# Trying swaps in a nanobody against phosphopantetheine adenylyltransferase

The target, phosphopantetheine adenylyltransferase from Nostoc punctiforme: MIAIYPGSFDPITLGHLDLIQRGSRLFERVIVAVLRNPNKTPLFSVQQRLEQIRLSTQHLPNVEVDSFDGLTVNYAQMRHAQVLLRGLRAVSDFEVELQMAHTNKTLSTQIETVFLATSNEYSFLSSSVVREIARFGGSIDHLVPPHIALDIYQCYNHNSPMLNPISTEAIPPLKNISVEREA

The starting nanobody binder, numbered sequentially rather than by an antibody scheme: DVQLVESGGGLVQPGGSLRLSCAYSGSFFSDVFFDWYRQAPGKERELVAGIGRYGGSSADSTNYADSVKGRFTISRDSAKNTVYLQMNSLKPEDTAVYYCNADAEIGDEDYEYWGQGTQVTVSS

Modelled complex:
Amino acid sequence: MIAIYPGSFDPITLGHLDLIQRGSRLFERVIVAVLRNPNKTPLFSVQQRLEQIRLSTQHLPNVEVDSFDGLTVNYAQMRHAQVLLRGLRAVSDFEVELQMAHTNKTLSTQIETVFLATSNEYSFLSSSVVREIARFGGSIDHLVPPHIALDIYQCYNHNSPMLNPISTEAIPPLKNISVEREA
Amino acid sequence: DVQLVESGGGLVQPGGSLRLSCAYSGSFFSDVFFDWYRQAPGKERELVAGIGRYGGSSADSTNYADSVKGRFTISRDSAKNTVYLQMNSLKPEDTAVYYCNADAEIGDEDYEYWGQGTQVTVSS
């Protein structure tokens, strides 16, 4: 089976990479597909995101990286994929994700949605969290691959790691911790 | 269709107070990052305050522009899906249209929403 893992990936995070690695063990091929939806001004161009993801997944021989426009089910049909791969991070997004899976099934009966529960250490990790921490000068070294951390720091004109690391306390260590953030 | 609807603007004297509200109609309110921006006539839109949760904390983190720090307080009520901006000690320089912004990530797809804005006028 071929699986499509669609997303903005702006940027790709360690949570995404974990899901890609787990997906690569379940499917013959995983296509990590960057959505070219213009609803938001992205932090990175599509080309930058493709390169970032390729570098992060180059050790996975059955992972391919691509971009697409339009309906995900149409792209999946074009690539002869049978599966849309999704991650579930929080209980609150389950109803929306289930509704999206039902809608996609209505549009194409040949394509199934498969959910993977996000690993506990990444359950609160998202691209938006990474962007927000970095926008306010916090450290993101624990949240993304190193080459992506460098790219993000360059986008926000950071010449070095944070001088005031309040954001390093805002995100728990990725194991065994709940952590309160400082205001 | 996700919407942000600002309210609470108006005319106020210097030193006065106003509370702005931003109602969010989308999903995942607690996981969305909200900002207040403002734009005075002939000026660029500028960040005023931001609120969101990082990681597994139940508490929100907040950030403020230097020009409003100590005078403005951003907060939210997840039961009402509403973000607030309490503005105290208002100055004529605070006169602007105030916009609510939401940075939402649904699954692994990014979305951004803007409200239509609410006018705040500080004048004697």
């Amino acid at each position: 089976m071929i699986a499509i893992y669609p997303g903005s990936f702006d940027p790709i995070t360690l949570g995404h990479l974990d899901l890609i690695q787990r997906g690569s063990r379940l499917f013959e091929r995983v296509i990590v597909a960057v959505l070219r939806n213009p609803n938001k001004t992205p932090l990175f161009s599509v080309q930058q995101r493709l390169e970032q993801i390729r570098l992060s997944t180059q050790h996975l021989p059955n992972v391919e990286v691509d971009s697409f426009d339009g309906l995900t089910v149409n792209y999946a049909q074009m690539r002869h994929a049978q599966v849309l791969l999704r991650g579930l991070r929080a209980v609150s997004d389950f109803e929306v994700e289930l509704q999206m899976a039902h809608t996609n099934k209505t549009l194409s009966t040949q394509i199934e949605t498969v959910f993977l529960a996000t690993s506990n250490e990444y359950s609160f990790l998202s691209s938006s969290v990474v962007r927000e921490i970095a926008r306010f000068g916090g450290s993101i070294d624990h949240l993304v691959p190193p080459h992506i951390a460098l790219d993000i720091y360059q986008c926000y004109n950071h010449n070095s790691p944070m001088l005031n690391p309040i954001s390093t306390e805002a995100i728990p260590p990725l194991k065994n911790i709940s952590v309160e953030r400082e205001a | 269709d996700v919407q942000l609807v600002e309210s609470g603007g108006g005319l106020v004297q210097p030193g006065g107070s106003l509370r702005l509200s931003c109602a969010y109609s989308g999903s995942f309110f607690s996981d969305v990052f909200f900002d207040w921006y403002r734009q005075a006539p002939g000026k660029e839109r500028e960040l005023v305050a931001g609120i969101g949760r990082y990681g597994g904390s139940s508490a929100d983190s907040t950030n403020y522009a230097d020009s409003v720090k100590g005078r403005f307080t951003i907060s939210r009520d997840s039961a009402k899906n509403t973000v607030y901006l309490q503005m105290n000690s208002l100055k004529p320089e605070d006169t602007a249209v105030y916009y609510c912004n939401a940075d939402a990530e649904i699954g692994d797809e990014d979305y951004e929403y803007w409200g239509q804005g609410t006018q705040v006028t500080v004048s004697s």

All structures and binding outcomes here are computed predictions, not laboratory measurements.

1. What happens on swapping the binder's glycine 52 to valine, at a CDR2 position with no steady target contact? Result: Predicted binding is essentially unchanged, and the starting design remains the current lead. Val52 rests against the target's Glu132, but the binder shifts, gaining some contacts and giving up another, which may leave no net benefit.

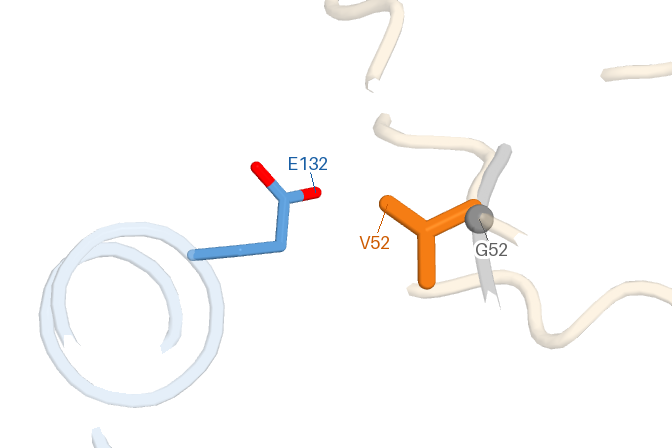
Glycine 52 to valine, with the old residue in gray, the new one in orange and the target's Glu132 in blue. Here and below, any dashes link polar atoms that lie close in one sampled model; the text counts only contacts that most of the models share.

2. The binder's Asp103, in CDR3, forms a salt bridge with the target's Arg131. How does swapping aspartate 103 to tyrosine fare? Result: It is computed to be strongly unfavorable and is dropped. Tyr103 hydrogen bonds to Arg131 and touches target Lys175, while binder Phe33 loses its hold on target Ser128 and Val129. A bulky neutral ring is probably a poor substitute for a compact negative charge beside this arginine.

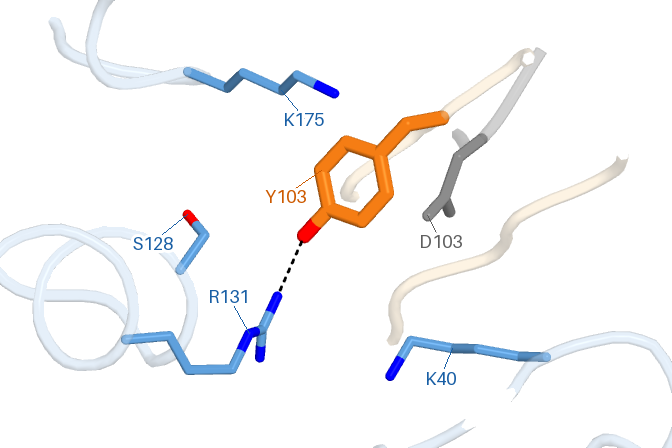
Aspartate 103 to tyrosine, with target Lys40, Ser128, Arg131 and Lys175.

3. What about isoleucine 106 to arginine, where the binder's CDR3 only grazes target Arg86, Glu97 and Met100? Result: The swap is predicted to strengthen binding and joins the current lead. Arg106 merely brushes target Val96, so its own contacts explain little. The benefit may come from the shifted pose, in which binder Asp103 gains a salt bridge to target Arg135 and binder Asp31 hydrogen bonds to target Ser92.

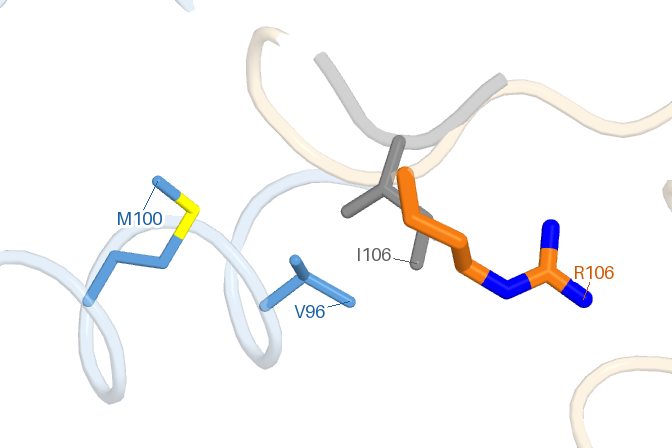
Isoleucine 106 to arginine, with target Val96 and Met100.

4. The binder's Arg53, in CDR2, makes no lasting contact with the target. Does swapping arginine 53 to lysine matter? Result: The predicted effect is positive, and Lys53 is carried forward. It keeps the charge and scarcely reaches target Val129. The gain may be indirect, as binder Glu105 recovers a salt bridge to target Arg89 and binder Asp108 settles against target Met100.

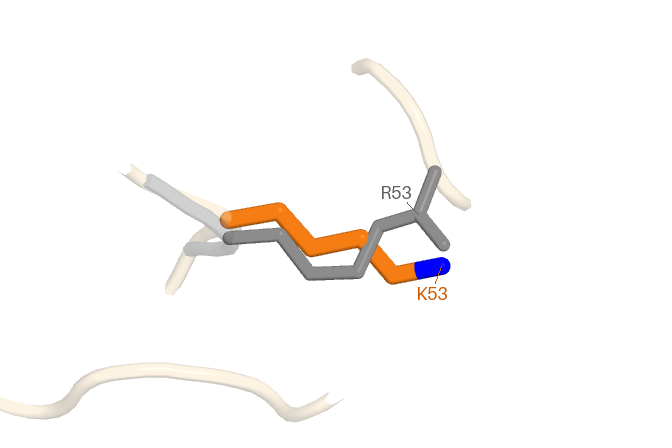
Arginine 53 to lysine, with no target residue close enough to draw.

5. With binder Lys53 just brushing target Val129, what does lysine 53 to valine do? Result: The variant is level with the current lead in silico, so lysine stays. Valine makes the same glancing contact, which suggests that this position does not need a positive charge.

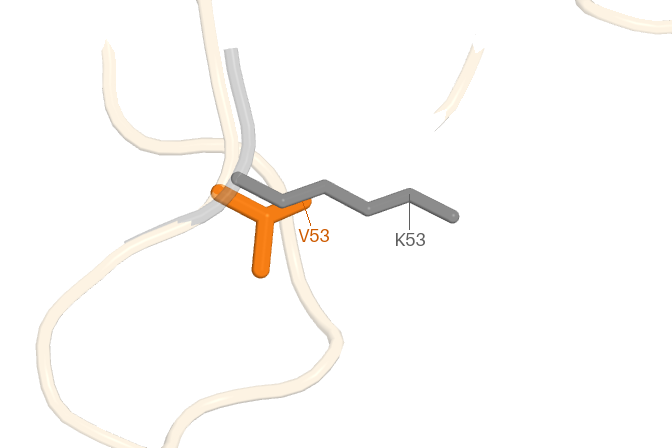
Lysine 53 to valine, with no target residue near enough to show.

6. The binder's Asp35, in CDR1, pairs with target Arg135 but sits near the like charge of target Glu132. What follows from aspartate 35 to phenylalanine? Result: Binding is predicted to weaken sharply, and Asp35 stays. The ring lies against target Glu132, Arg135 and Phe136 in a shifted pose. The salt bridge appears to be worth more than the new packing and the relief from repulsion together.

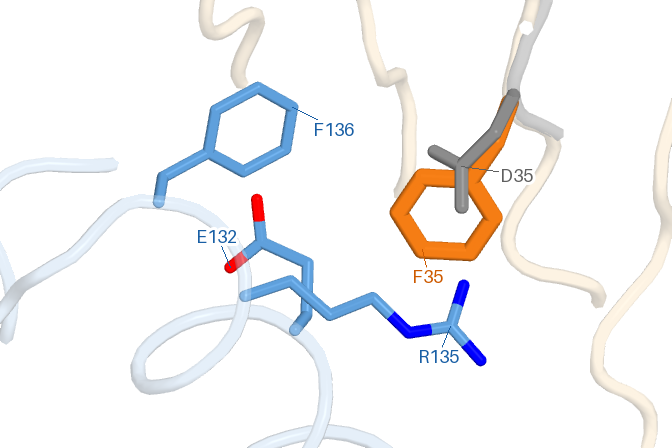
Aspartate 35 to phenylalanine, with target Glu132, Arg135 and Phe136.

7. Binder Phe33 (CDR1) contacts target Ser128, Val129 and Glu132; binder Tyr54 (CDR2) contacts target Glu132, Ile133 and Ala170; and binder Tyr111 (CDR3) contacts target Asn39. What if phenylalanine 33 to tyrosine, tyrosine 54 to phenylalanine and tyrosine 111 to serine come together? Result: The set underperforms badly in silico and is discarded. Tyr33 keeps its partners, and Phe54 meets target Val129, Glu132 and Ile133. Ser111 loses Asn39 and only skims target Lys40. That lost packing may contribute, but no swap is isolated.

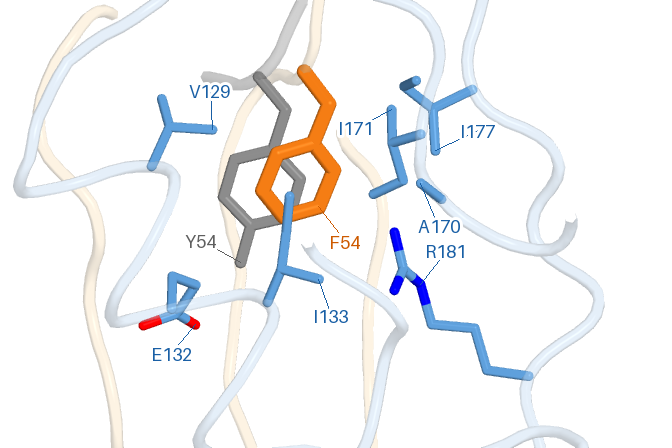
Tyrosine 54 to phenylalanine, with target residues including Val129, Glu132, Ile133 and Ala170.

8. In CDR3, the backbone of binder Gly107 hydrogen bonds to target Arg86. How does the loop respond to glycine 107 to proline? Result: The predicted effect is negative, so glycine remains. Pro107 keeps the bond and adds packing against target Val96 and Glu97, but neighboring Asp108 loses its backbone bonds to target Ser8. Proline's rigid ring probably restricts a loop shape that glycine allows.

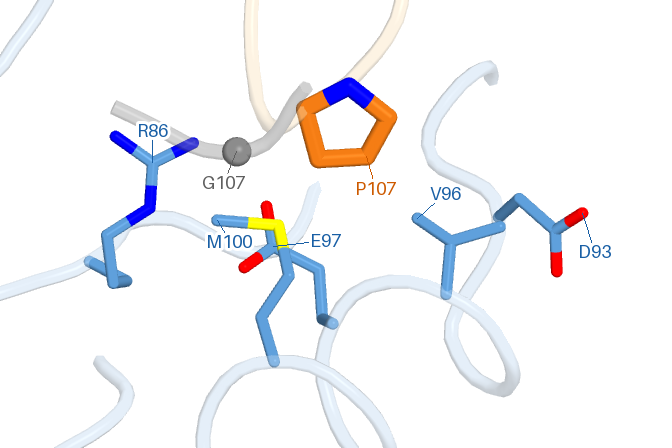
Glycine 107 to proline, with target Arg86, Asp93, Val96, Glu97 and Met100.

9. Binder Asp31 (CDR1) hydrogen bonds to target Ser92, while binder Glu105 (CDR3) pairs with target Arg89 and lies along target Ser126 to Ser128. What comes of aspartate 31 to glutamate and glutamate 105 to aspartate, plus glycine 107 to aspartate beside target Arg86? Result: The combination is computed to be highly unfavorable and is not kept. Glu31 hardly reaches Ser92, and Asp105 holds the serines but loses the salt bridge. Asp107 trades Arg86 for target Tyr5, His16 and Gly87. Shorter reach at 105 or added bulk and charge at 107 could be responsible, though the effects cannot be separated.

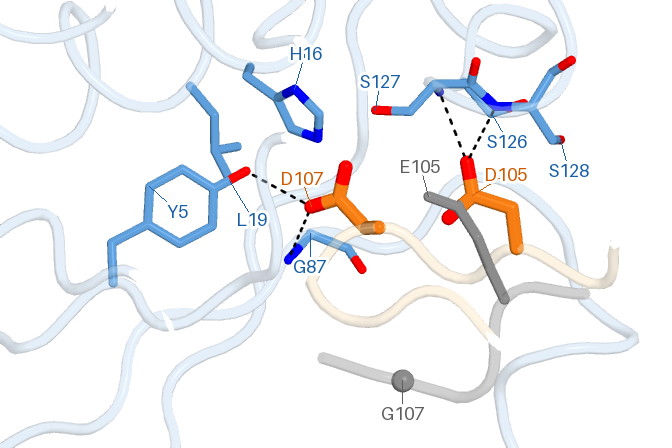
Glutamate 105 to aspartate and glycine 107 to aspartate, with target residues including Tyr5, His16, Gly87 and Ser126 to Ser128.

10. Binder Phe28 (CDR1) leans on target Glu95 and Val96, binder Arg106 grazes target Val96 and Met100, and binder Gly107 bonds to target Arg86. What is the effect of phenylalanine 28 to leucine, arginine 106 to glycine and glycine 107 to alanine? Result: Together they are predicted to weaken binding, and the current lead stands. Leu28 retains only Val96, Gly106 has no steady partner, and Ala107 keeps its backbone bond while touching Met100. Reduced packing and altered loop flexibility are both plausible causes.

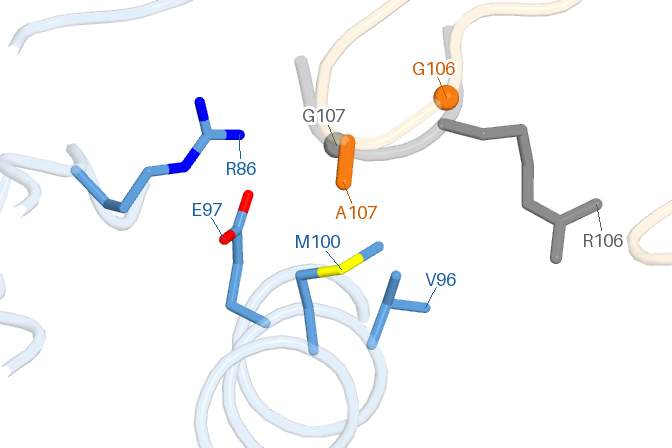
Glycine 107 to alanine and arginine 106 to glycine, with target Arg86, Val96, Glu97 and Met100.

11. Binder Gly56, in CDR2, lies just within reach of target Phe124. What does glycine 56 to arginine bring? Result: The computed effect is neutral, and the swap is left behind. Arg56 rests against Phe124, but the pose shifts and binder Glu105 loses its packing with target Ser127, perhaps an even trade.

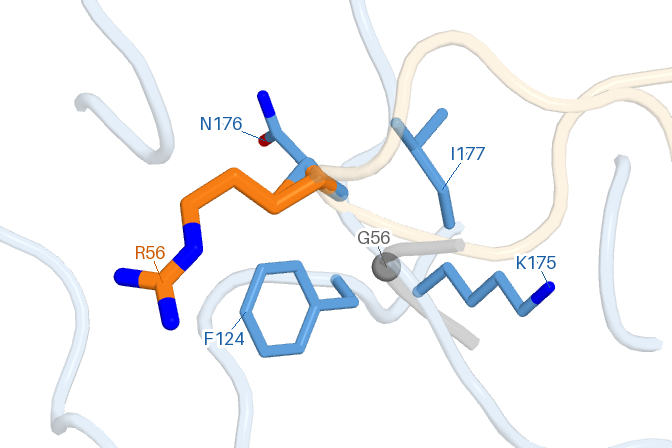
Glycine 56 to arginine, with target Phe124, Lys175, Asn176 and Ile177.

12. In CDR3, binder Asp108 contacts target Pro6, Ser8, Thr72 and Met100, while binder Asp110 touches target Asn37 and Lys40 and pairs with target Arg131. How do aspartate 108 to histidine and aspartate 110 to tyrosine fare alongside phenylalanine 28 to proline, beside target Glu95 and Val96? Result: The predicted effect is strongly negative, and none is retained. His108 preserves the backbone bonds to Ser8, Tyr110 lies against Lys40 and Arg131 without a salt bridge, and Pro28 only skims target Ser92. Lost charge pairing at Arg131 would echo trial 2, but any of the swaps may contribute.

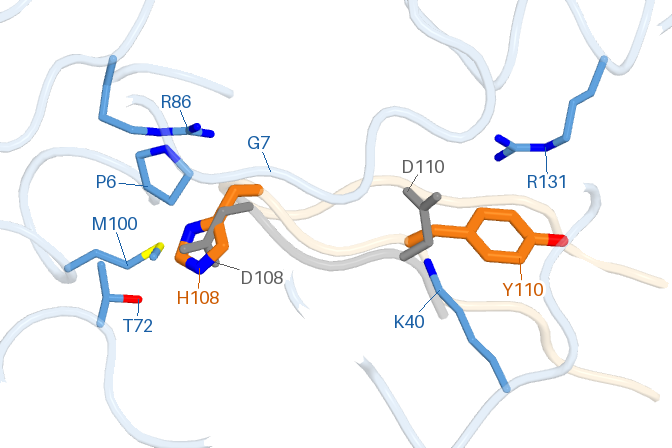
Aspartate 108 to histidine and aspartate 110 to tyrosine, with target residues including Pro6, Lys40, Arg86 and Arg131.

13. Binder Phe29 (CDR1) has no steady partner, binder Tyr54 contacts target Glu132, Ile133 and Ala170, and binder Glu109 (CDR3) touches target Leu35. What about phenylalanine 29 to tyrosine, tyrosine 54 to isoleucine and glutamate 109 to isoleucine? Result: This variant outperforms the current lead in silico and replaces it. Tyr29 still lacks a partner, Ile54 keeps Ile133, and Ile109 nestles against target Gly7 and Leu35. As the pose shifts, binder Asp31 takes over from Glu105 in pairing with target Arg89. Isoleucine plausibly suits these nonpolar neighbors, but the credit belongs to the whole set.

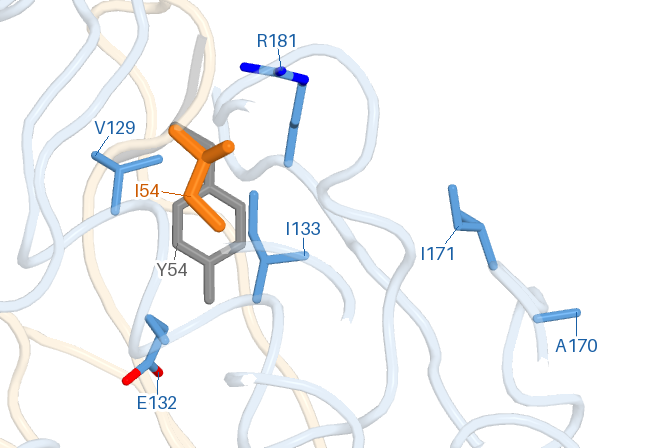
Tyrosine 54 to isoleucine, with target residues including Val129, Glu132, Ile133 and Ala170.

14. Binder Gly50, in CDR2, makes only faint contact with target Glu132 and Phe136. What happens with glycine 50 to phenylalanine? Result: It underperforms by a wide margin in silico, so glycine stays. The ring presses against both residues, but binder Leu47 loses its packing with target Arg135, and binder Asp103 loses its salt bridge to that arginine. The added bulk probably wedges the binder out of position.

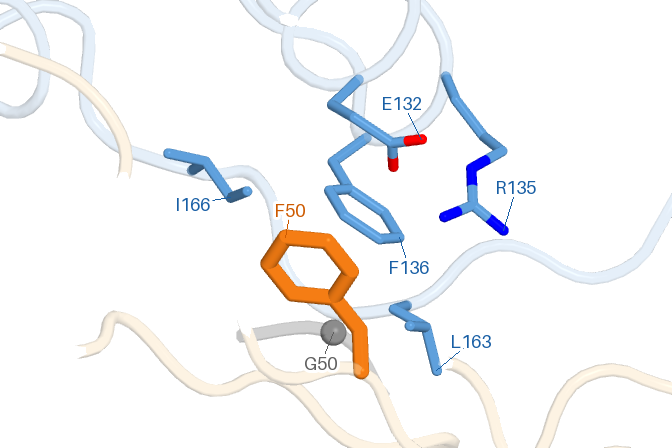
Glycine 50 to phenylalanine, with target residues including Glu132, Arg135 and Phe136.

15. Binder Ile54 sits against target Ile133. How does isoleucine 54 to methionine compare? Result: Predicted binding is about the same, and Ile54 remains. The longer side chain also reaches target Phe124 and Val129, which suggests that this patch accepts either nonpolar residue without rewarding extra reach.

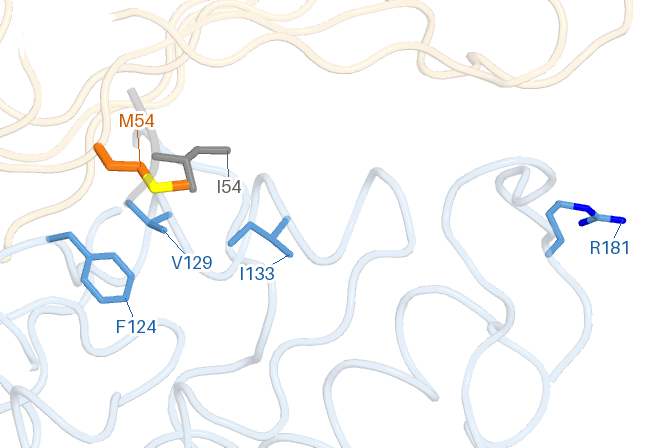
Isoleucine 54 to methionine, with target Phe124, Val129, Ile133 and Arg181.

16. In CDR1, binder Ser30 lightly touches target Arg89, Asp93 and Val96. What does serine 30 to aspartate do? Result: No clear change is computed, so serine is kept. Asp30 hydrogen bonds to the backbone of Asp93 but approaches the negative charge of target Glu97. That repulsion, along with contacts lost in CDR3, may cancel the new bond.

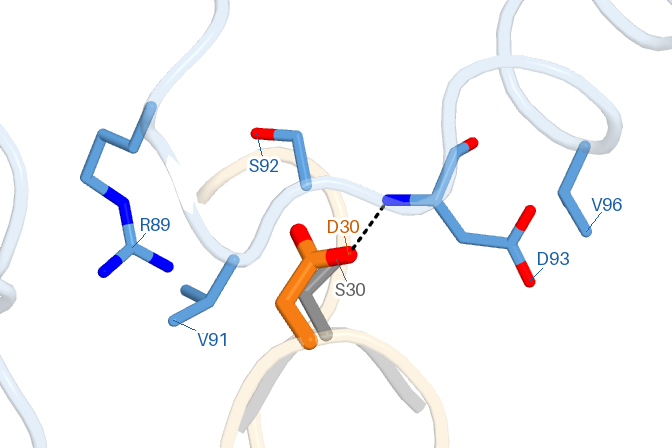
Serine 30 to aspartate, with target Arg89, Val91, Ser92, Asp93 and Val96.

17. In CDR2, binder Gly56 grazes target Phe124, while binder Ser57 and Ala59 have no stable contacts. What follows from glycine 56 to arginine, serine 57 to alanine and alanine 59 to histidine? Result: The variant roughly ties in silico, leaving the current lead in place. Arg56 hydrogen bonds to target Asn120, while Ala57 and His59 find no partner. As in trial 11, this stretch seems to have little influence.

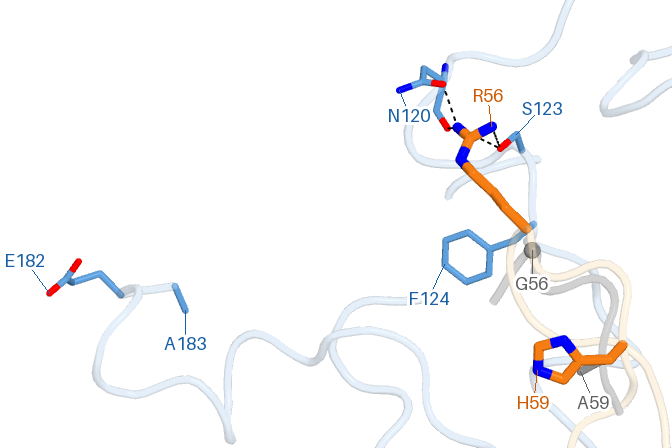
Glycine 56 to arginine and alanine 59 to histidine, with target residues including Asn120, Ser123 and Phe124.

The best design overall comes from trial 13 and carries Tyr29, Lys53, Ile54, Arg106 and Ile109. It far outperforms the starting design in silico, and its interface is predicted with confidence.

Its sequence: DVQLVESGGGLVQPGGSLRLSCAYSGSFYSDVFFDWYRQAPGKERELVAGIGKIGGSSADSTNYADSVKGRFTISRDSAKNTVYLQMNSLKPEDTAVYYCNADAERGDIDYEYWGQGTQVTVSS

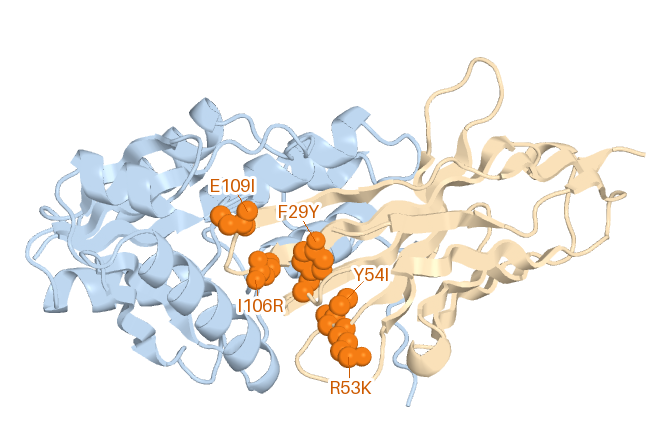
The final complex, with the target in pale blue, the binder in pale orange and side chains that differ from the start as orange spheres.

So what does this target want from a binder? The predictions favor acidic side chains facing its Arg131 and Arg135, supplied by binder Asp35, Asp103 and Asp110. Aromatic replacements are computed to be very costly at 35 and 103, as is a combination that includes one at 110. Binder Asp31 and Asp108 extend the pattern by pairing with target Arg89 and Arg86, respectively.

In the binder's CDR3, the favored arrangement has Glu105 hydrogen bonding along target Ser126 to Ser128, Arg106 meeting target Val96 and Gln99, and a flexible Gly107 next to Asp108, whose backbone bonds to target Ser8. Nonpolar side chains complete the modelled interface: binder Phe33 against target Val129, binder Leu47 against target Phe136, isoleucine or methionine at binder position 54 against target Ile133, and binder Ile109 against target Leu35.

The predictions argue against giving up the salt bridges to target Arg131 and Arg135, putting a large ring at binder position 50, or stiffening position 107 with proline. A new contact is worth judging together with whatever it displaces elsewhere.